Mutating a minibinder against a bdelloid 14-3-3 protein

The target was a 14-3-3 domain-containing protein from Bdelloidea.

Target sequence: MTNKDEQVELAKLAEHAERYADMVAAMKSVVESNSELTNEERNLLSIAYKNVIGAHRSPWRTMSTIEQKAEGSERKRQMAKEYREKIENELKDTCQELLLWTSDESNIDNVNQHEEQQ

Starting binder sequence: SLLDEIGQIIIDIGDLIEEIRDILNSGDRDSIDKLIIKMLVALIKLNLRWLRRLIRRLIRRGN

Predicted starting complex, target first:
Amino acid sequence: MTNKDEQVELAKLAEHAERYADMVAAMKSVVESNSELTNEERNLLSIAYKNVIGAHRSPWRTMSTIEQKAEGSERKRQMAKEYREKIENELKDTCQELLLWTSDESNIDNVNQHEEQQ
Amino acid sequence: SLLDEIGQIIIDIGDLIEEIRDILNSGDRDSIDKLIIKMLVALIKLNLRWLRRLIRRLIRRGN
Repeated sequence: MTNKDEQVELAKLAEHAERYADMVAAMKSVVESNSELTNEERNLLSIAYKNVIGAHRSPWRTMSTIEQKAEGSERKRQMAKEYREKIENELKDTCQELLLWTSDESNIDNVNQHEEQQ
Repeated sequence: SLLDEIGQIIIDIGDLIEEIRDILNSGDRDSIDKLIIKMLVALIKLNLRWLRRLIRRLIRRGN
């Protein structure tokens, strides 16, 4: 069983466990092996990211509602705000990895004119 | 089959576009929604890359 095959199996286990961050990590490893993805691997990758998005959007909206309805409790409002920002920052890290991967494809002939930190 | 794989990718792209439309129609344009739209667009780009590769393989088989 290859390392890629083990990561695909791990992604399936993570999906069943509803641990979508683990699922993304496993499928990211599969993609980084620089092999052409099978139909199953493409599907698992898409499922993983879509679920991570959903798993962050729902609690983000919940915290936003609590923040708006904080009934005169500045402490509760501030705590909800901070938790909402934590959720957003977690998703931002995932997004950066995904964008870099697709950006590399779209910038094949680019000589780093846009990327200042090199 | 190759045709089945192509069909599934097209469906997945359609689903991603509909998710973007749902966010835009919500009217709130929250910071997380902007981030999610960026991610959904990236996923569409990945699916288009895969679709292009599969179509190229189909054309090669026809030759």

All structures and effects on binding described here were computed, and none was measured in an experiment.

The first mutant, E19L+D33N, replaced two binder acids that formed salt bridges, E19 with target K50 and D33 with target R57. The pair was predicted to make the binder bind far worse. L19 lay against K50, N33 hardly reached R57, and the binder shifted position. Removing both charges from a basic surface probably explained the loss. The starting design remained the incumbent, the best so far and the parent of the next mutant.

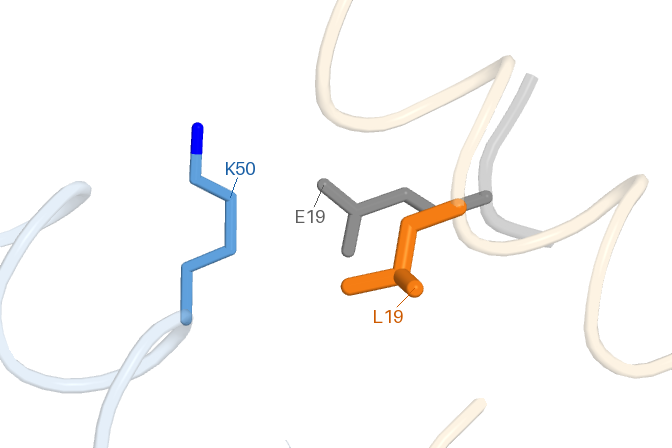
E19L beside target K50, with the old side chain gray, the new one orange and target residues blue. Throughout, dashed lines are the polar contacts of just the one model drawn; the text follows the consensus of the predictions, so the two can differ.

L16M+R49K changed a leucine resting on target K50 and an arginine paired with target E105. The predicted effect was neither stronger nor weaker binding, so the incumbent stayed. M16 still rested on K50, while K49 only grazed target E105 and S106. Both mutations conserved side-chain character, which may have made them tolerable.

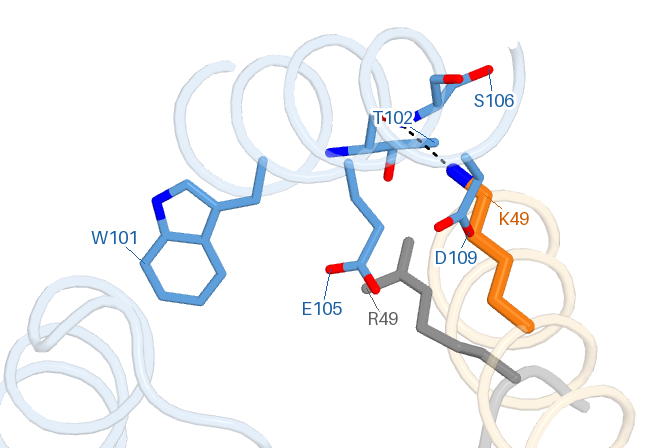
R49K with target W101, T102, E105, S106 and D109.

I9V+W50V shrank two residues touching target R42: I9 in the binder's first helix, and W50 in its second, which also touched target L37 and L45. Introducing them increased predicted affinity, and this mutant became the incumbent. Both valines still met R42. Binder N47 gained a hydrogen bond to target S46, and binder R53 one to the L37 backbone, although binder R57 lost its salt bridge to target E36. Less bulk may have let the neighbors settle in, but neither mutation was tested alone.

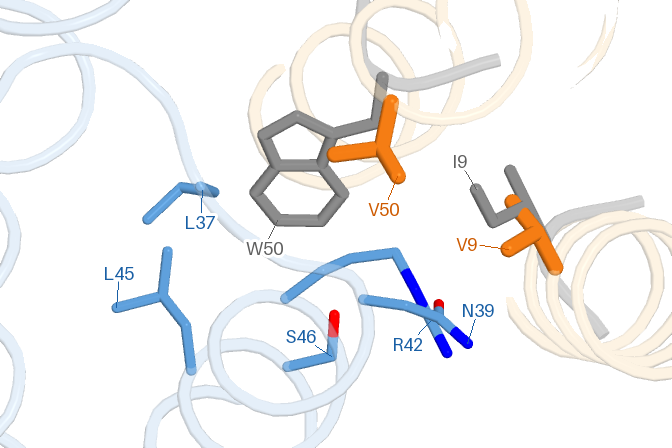
W50V and I9V with target L37, N39, R42, L45 and S46.

I23D+L46G altered an isoleucine grazing target R57 and a leucine lying on target T102. This mutant performed far worse than the incumbent in the predictions. D23 formed salt bridges with target R57 and R61, but G46 made little contact and the binder moved. Glycine offers no side chain and destabilizes helices, which plausibly outweighed the new bridges.

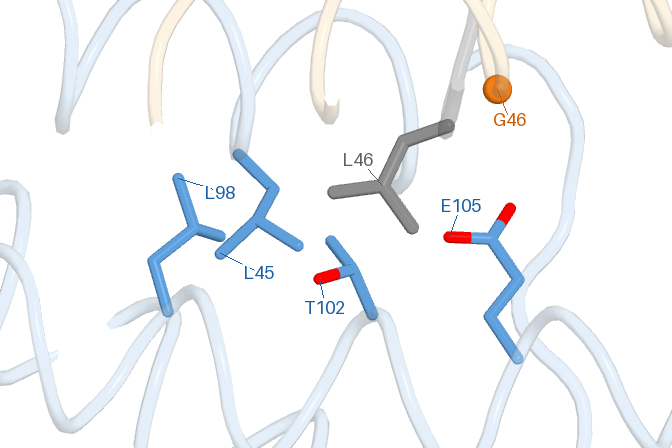
L46G with target L45, L98, T102 and E105.

E19R+L46K put positive charges in place of the acid paired with target K50 and the leucine on target T102. Together they greatly weakened modeled binding. In the repositioned binder, R19 lay against K50, and K46 against target L99 and T102. Like charges meeting at the first site and lost hydrophobicity at the second were both plausible causes.

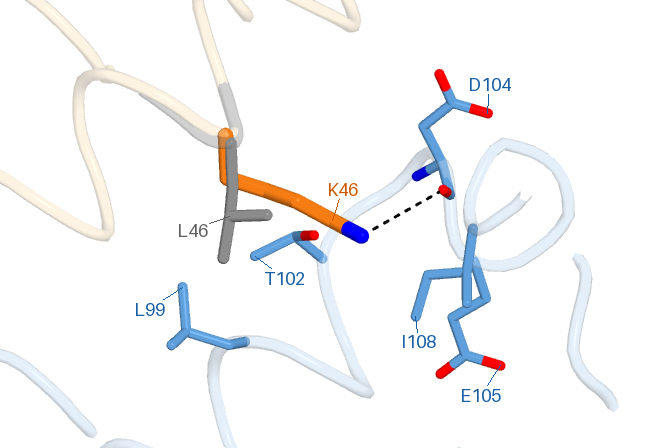
L46K with target L99, T102, D104, E105 and I108, the old binder overlaid on the new pose.

I32L+L46F changed an isoleucine touching target R57, W60 and L91, along with the same leucine on target T102. The pair was expected to make binding much worse. L32 kept its partners and added target E88, while F46 added target L37, R42 and L45. However, binder D30 lost its salt bridge to target R61, and binder S31 its hydrogen bond to E88. The new shapes perhaps gained packing at the expense of polar contacts.

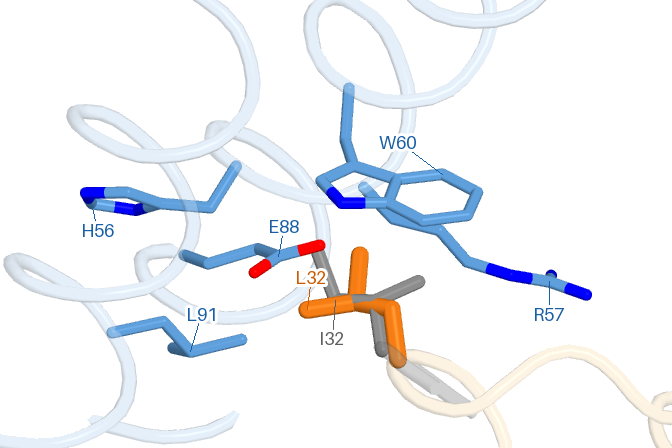
I32L with target H56, R57, W60, E88 and L91.

D15K+I32V reversed a charge that only brushed target K50 and shortened the isoleucine among target R57, W60 and L91. The computed effect was weaker binding. K15 found no lasting partner, V32 retained only W60, and the bridge from binder D30 to target R61 disappeared again. Valine probably underfilled the site, though the charge reversal could also have contributed.

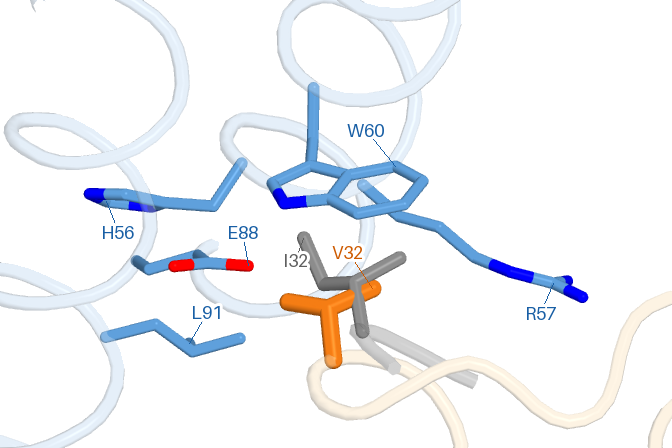
I32V with target H56, R57, W60, E88 and L91.

E5K+D33F replaced a glutamate resting on target N39 and an aspartate that now bridged target R57 and R61. Introducing them sharply decreased predicted affinity. K5 scarcely met N39, F33 leaned on target W60, and polar links to target K50, R61 and E88 were lost elsewhere. As in the first mutant, removing the D33 charge was a likely cost, though never an isolated one.

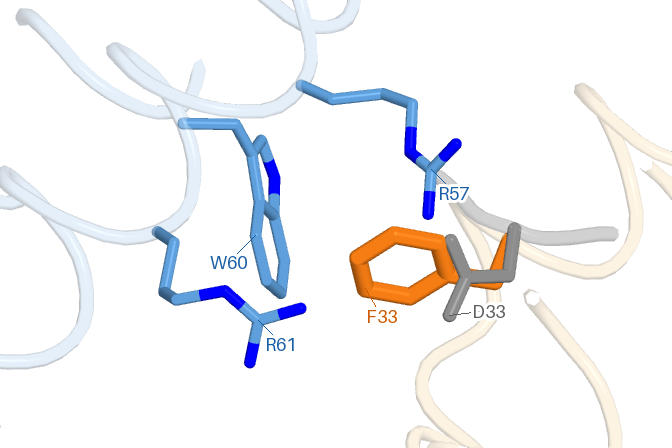
D33F with target R57, W60 and R61.

D12Q+K38W changed an aspartate paired with target R42 and a lysine skimming target C95 and L99. The mutant was predicted to perform far worse than the incumbent. Q12 made only faint contacts, W38 settled on L99, and binder N47 lost its hydrogen bond to target S46. The weakened polar network around R42 and S46 may have mattered more than the added packing.

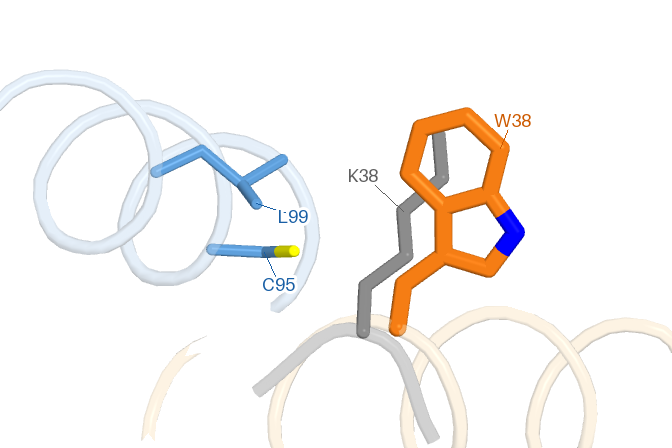
K38W with target C95 and L99.

V9L+S31N enlarged the valine on target R42 and the serine hydrogen-bonded to target E88. These mutations weakened computed binding. L9 still touched R42, but N31 barely reached E88, and binder E5 left target N39. Either extra bulk at position 9 or the missing hydrogen bond could have been responsible.

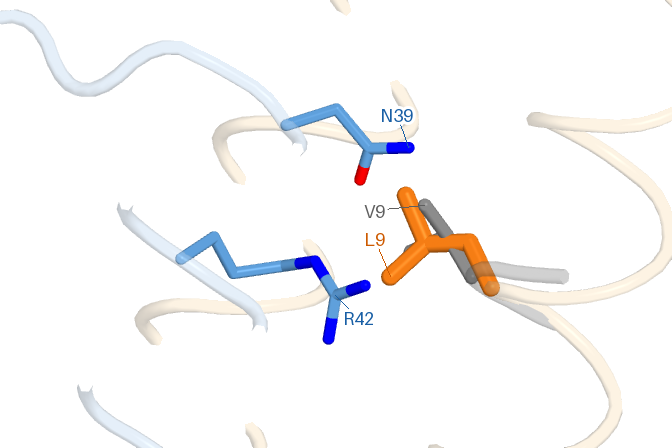
V9L with target N39 and R42.

I36A+K45I changed an isoleucine against target I53 and R57 and a lysine against target T102. The pair was predicted to make the binder bind better, and it joined I9V+W50V in a new incumbent. A36 kept R57 and I45 kept T102. Binder L40 now reached I53, binder L43 met target S46, and binder R49 hydrogen-bonded to the T102 backbone. Alanine may have let the helix sit closer, or isoleucine may have suited the threonine's methyl group. Binder E19 lost its bridge to target K50, suggesting that this link was dispensable.

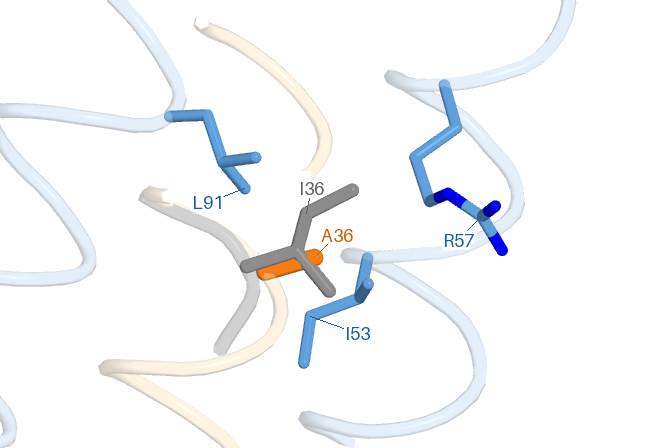
I36A with target I53, R57 and L91.

S31N+M39N altered the serine bonded to target E88 and a methionine nestled among target Y49, I53, L91, T94, C95 and L98. The predicted effect was far weaker binding. Neither asparagine held a steady contact, and the binder shifted. A short polar residue is poorly suited to a largely hydrophobic pocket, so M39N was the likelier cause.

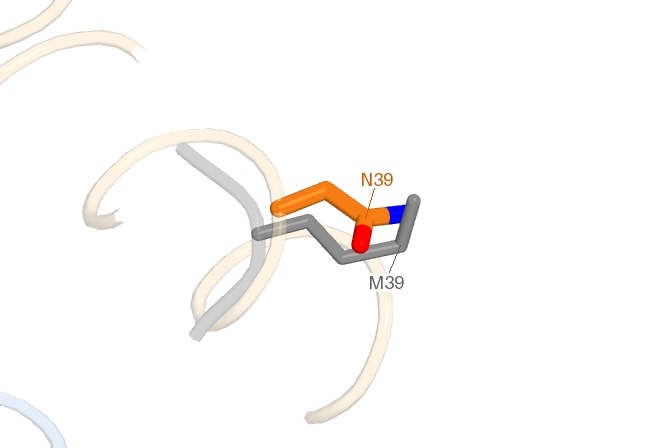
M39N, the old binder overlaid on the new pose, with no target residue near enough to draw.

V50D+R53K replaced a valine on target L37 and R42 and an arginine that touched target E36 and bonded to the L37 backbone. Introducing them decreased modeled affinity. D50 gained a salt bridge with R42 but left L37, while K53 only grazed E36. The new charge pair apparently did not repay the lost packing and backbone hydrogen bond.

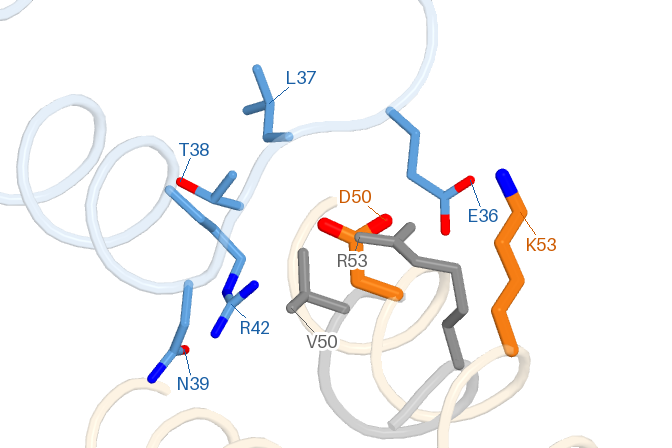
V50D and R53K with target E36, L37, T38, N39 and R42.

D12F+I23V changed the acid paired with target R42 and an isoleucine now resting on target R57. The mutant's predicted performance fell below the incumbent's. F12 lay against target S46, I47 and K50, V23 kept R57, and binder D28 lost a salt bridge to target R61. Leaving R42 without this polar partner probably cost more than the ring supplied.

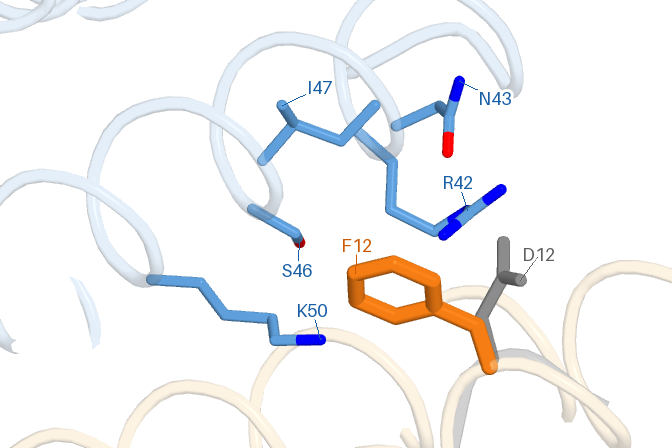
D12F with target R42, N43, S46, I47 and K50.

K38Y+R49Q replaced a lysine lying on target C95 and L99 and an arginine bonded to the backbone of target W101 and T102. They left computed binding about as it was and were not kept. Y38 made only light contact, but Q49 preserved the T102 hydrogen bond and binder A42 gained L99, which may have offset the losses.

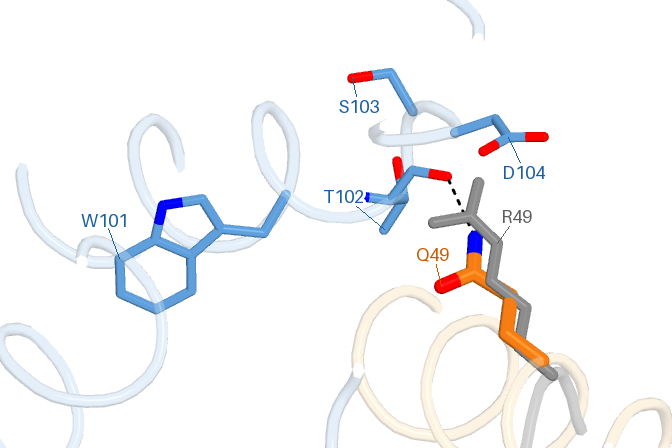
R49Q with target W101, T102, S103 and D104.

K38R+L46I changed that lysine on target C95 and L99 and the leucine on target W101 and T102. The binder was predicted to bind much as before, so the incumbent stayed. R38 only skimmed its neighbors, while I46 touched target L45 and T102. Unlike glycine, lysine or phenylalanine, isoleucine matched leucine in both size and hydrophobicity, a plausible reason for the tolerance.

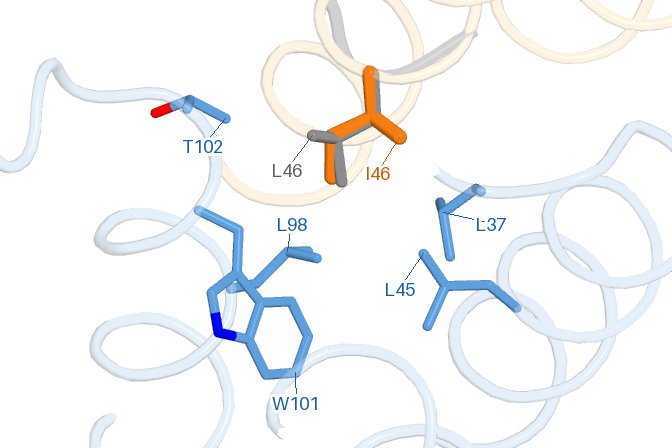
L46I with target L37, L45, L98, W101 and T102.

D30N+A36R altered a loop aspartate that touched target W60 and paired with target R61, plus the alanine against target R57. The modeled effect was much weaker binding. N30 kept W60 without the bridge, R36 brought a positive charge close to R57, and binder D28 also lost R61. Added repulsion and reduced attraction probably combined at this basic patch.

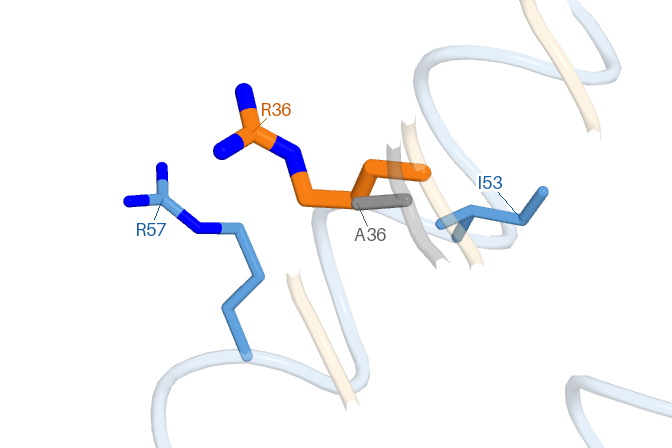
A36R with target I53 and R57.

I23E+S31N changed the isoleucine on target R57 and the serine bonded to target E88. Introducing them left predicted affinity essentially unchanged, and neither was retained. E23 formed a salt bridge with R57, although binder A36 lost contact there, perhaps an even trade. This time N31 kept the E88 hydrogen bond, so its effect appeared to depend on its surroundings.

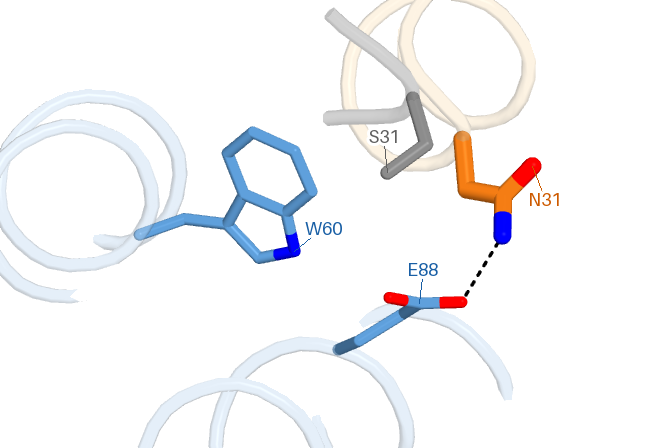
S31N with target W60 and E88.

D12S+R53H replaced the acid paired with target R42 and the arginine touching target E36 and the L37 backbone. The mutant was predicted to perform on par with the incumbent, which stayed. S12 hydrogen-bonded to R42, and H53 to E36. Serine thus kept a polar link that glutamine and phenylalanine had not, possibly explaining why the charge could be spared.

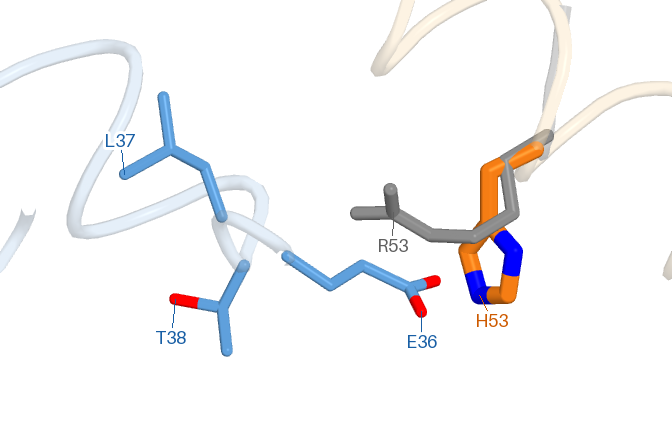
R53H with target E36, L37 and T38.

The best design overall carried I9V+I36A+K45I+W50V. It was predicted to bind far better than the starting design, with a confidently modeled interface.

Final binder sequence: SLLDEIGQVIIDIGDLIEEIRDILNSGDRDSIDKLAIKMLVALIILNLRVLRRLIRRLIRRGN

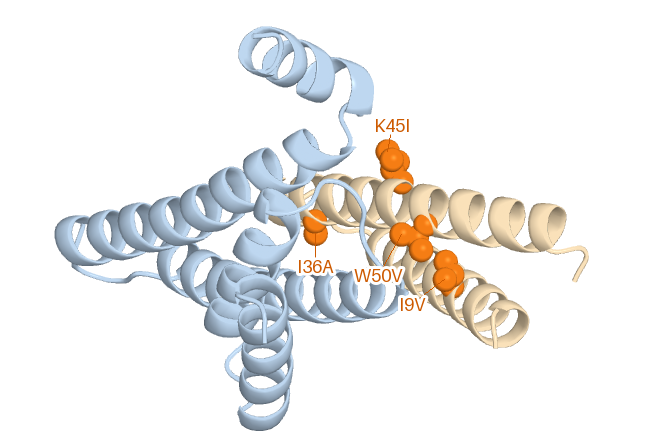
The final complex, with the target pale blue, the binder pale orange and side chains that differ from the start as orange spheres.

The predictions favored a hydrophobic face on the binder's second helix. M39 filled the pocket around target Y49, I53, L91 and L98, flanked by binder L35 and L43. Isoleucine fared best at binder position 32, against target W60 and L91, and leucine or isoleucine suited position 46, against target T102. The gains came in pairs: valines at binder positions 9 and 50, and alanine at 36 with isoleucine at 45.

Around that face, the predictions favored acids at binder positions 28, 30 and 33, facing target R57 and R61. They also favored an acid or hydrogen-bonding residue at position 12 for target R42, and hydrogen bonds from positions 31, 47, 49 and 53. The changes to avoid, each inferred from paired mutations, were positive charge beside target K50 or R57, removal of the acids at binder positions 30 or 33, a short polar residue at 39, and glycine, lysine or phenylalanine at 46.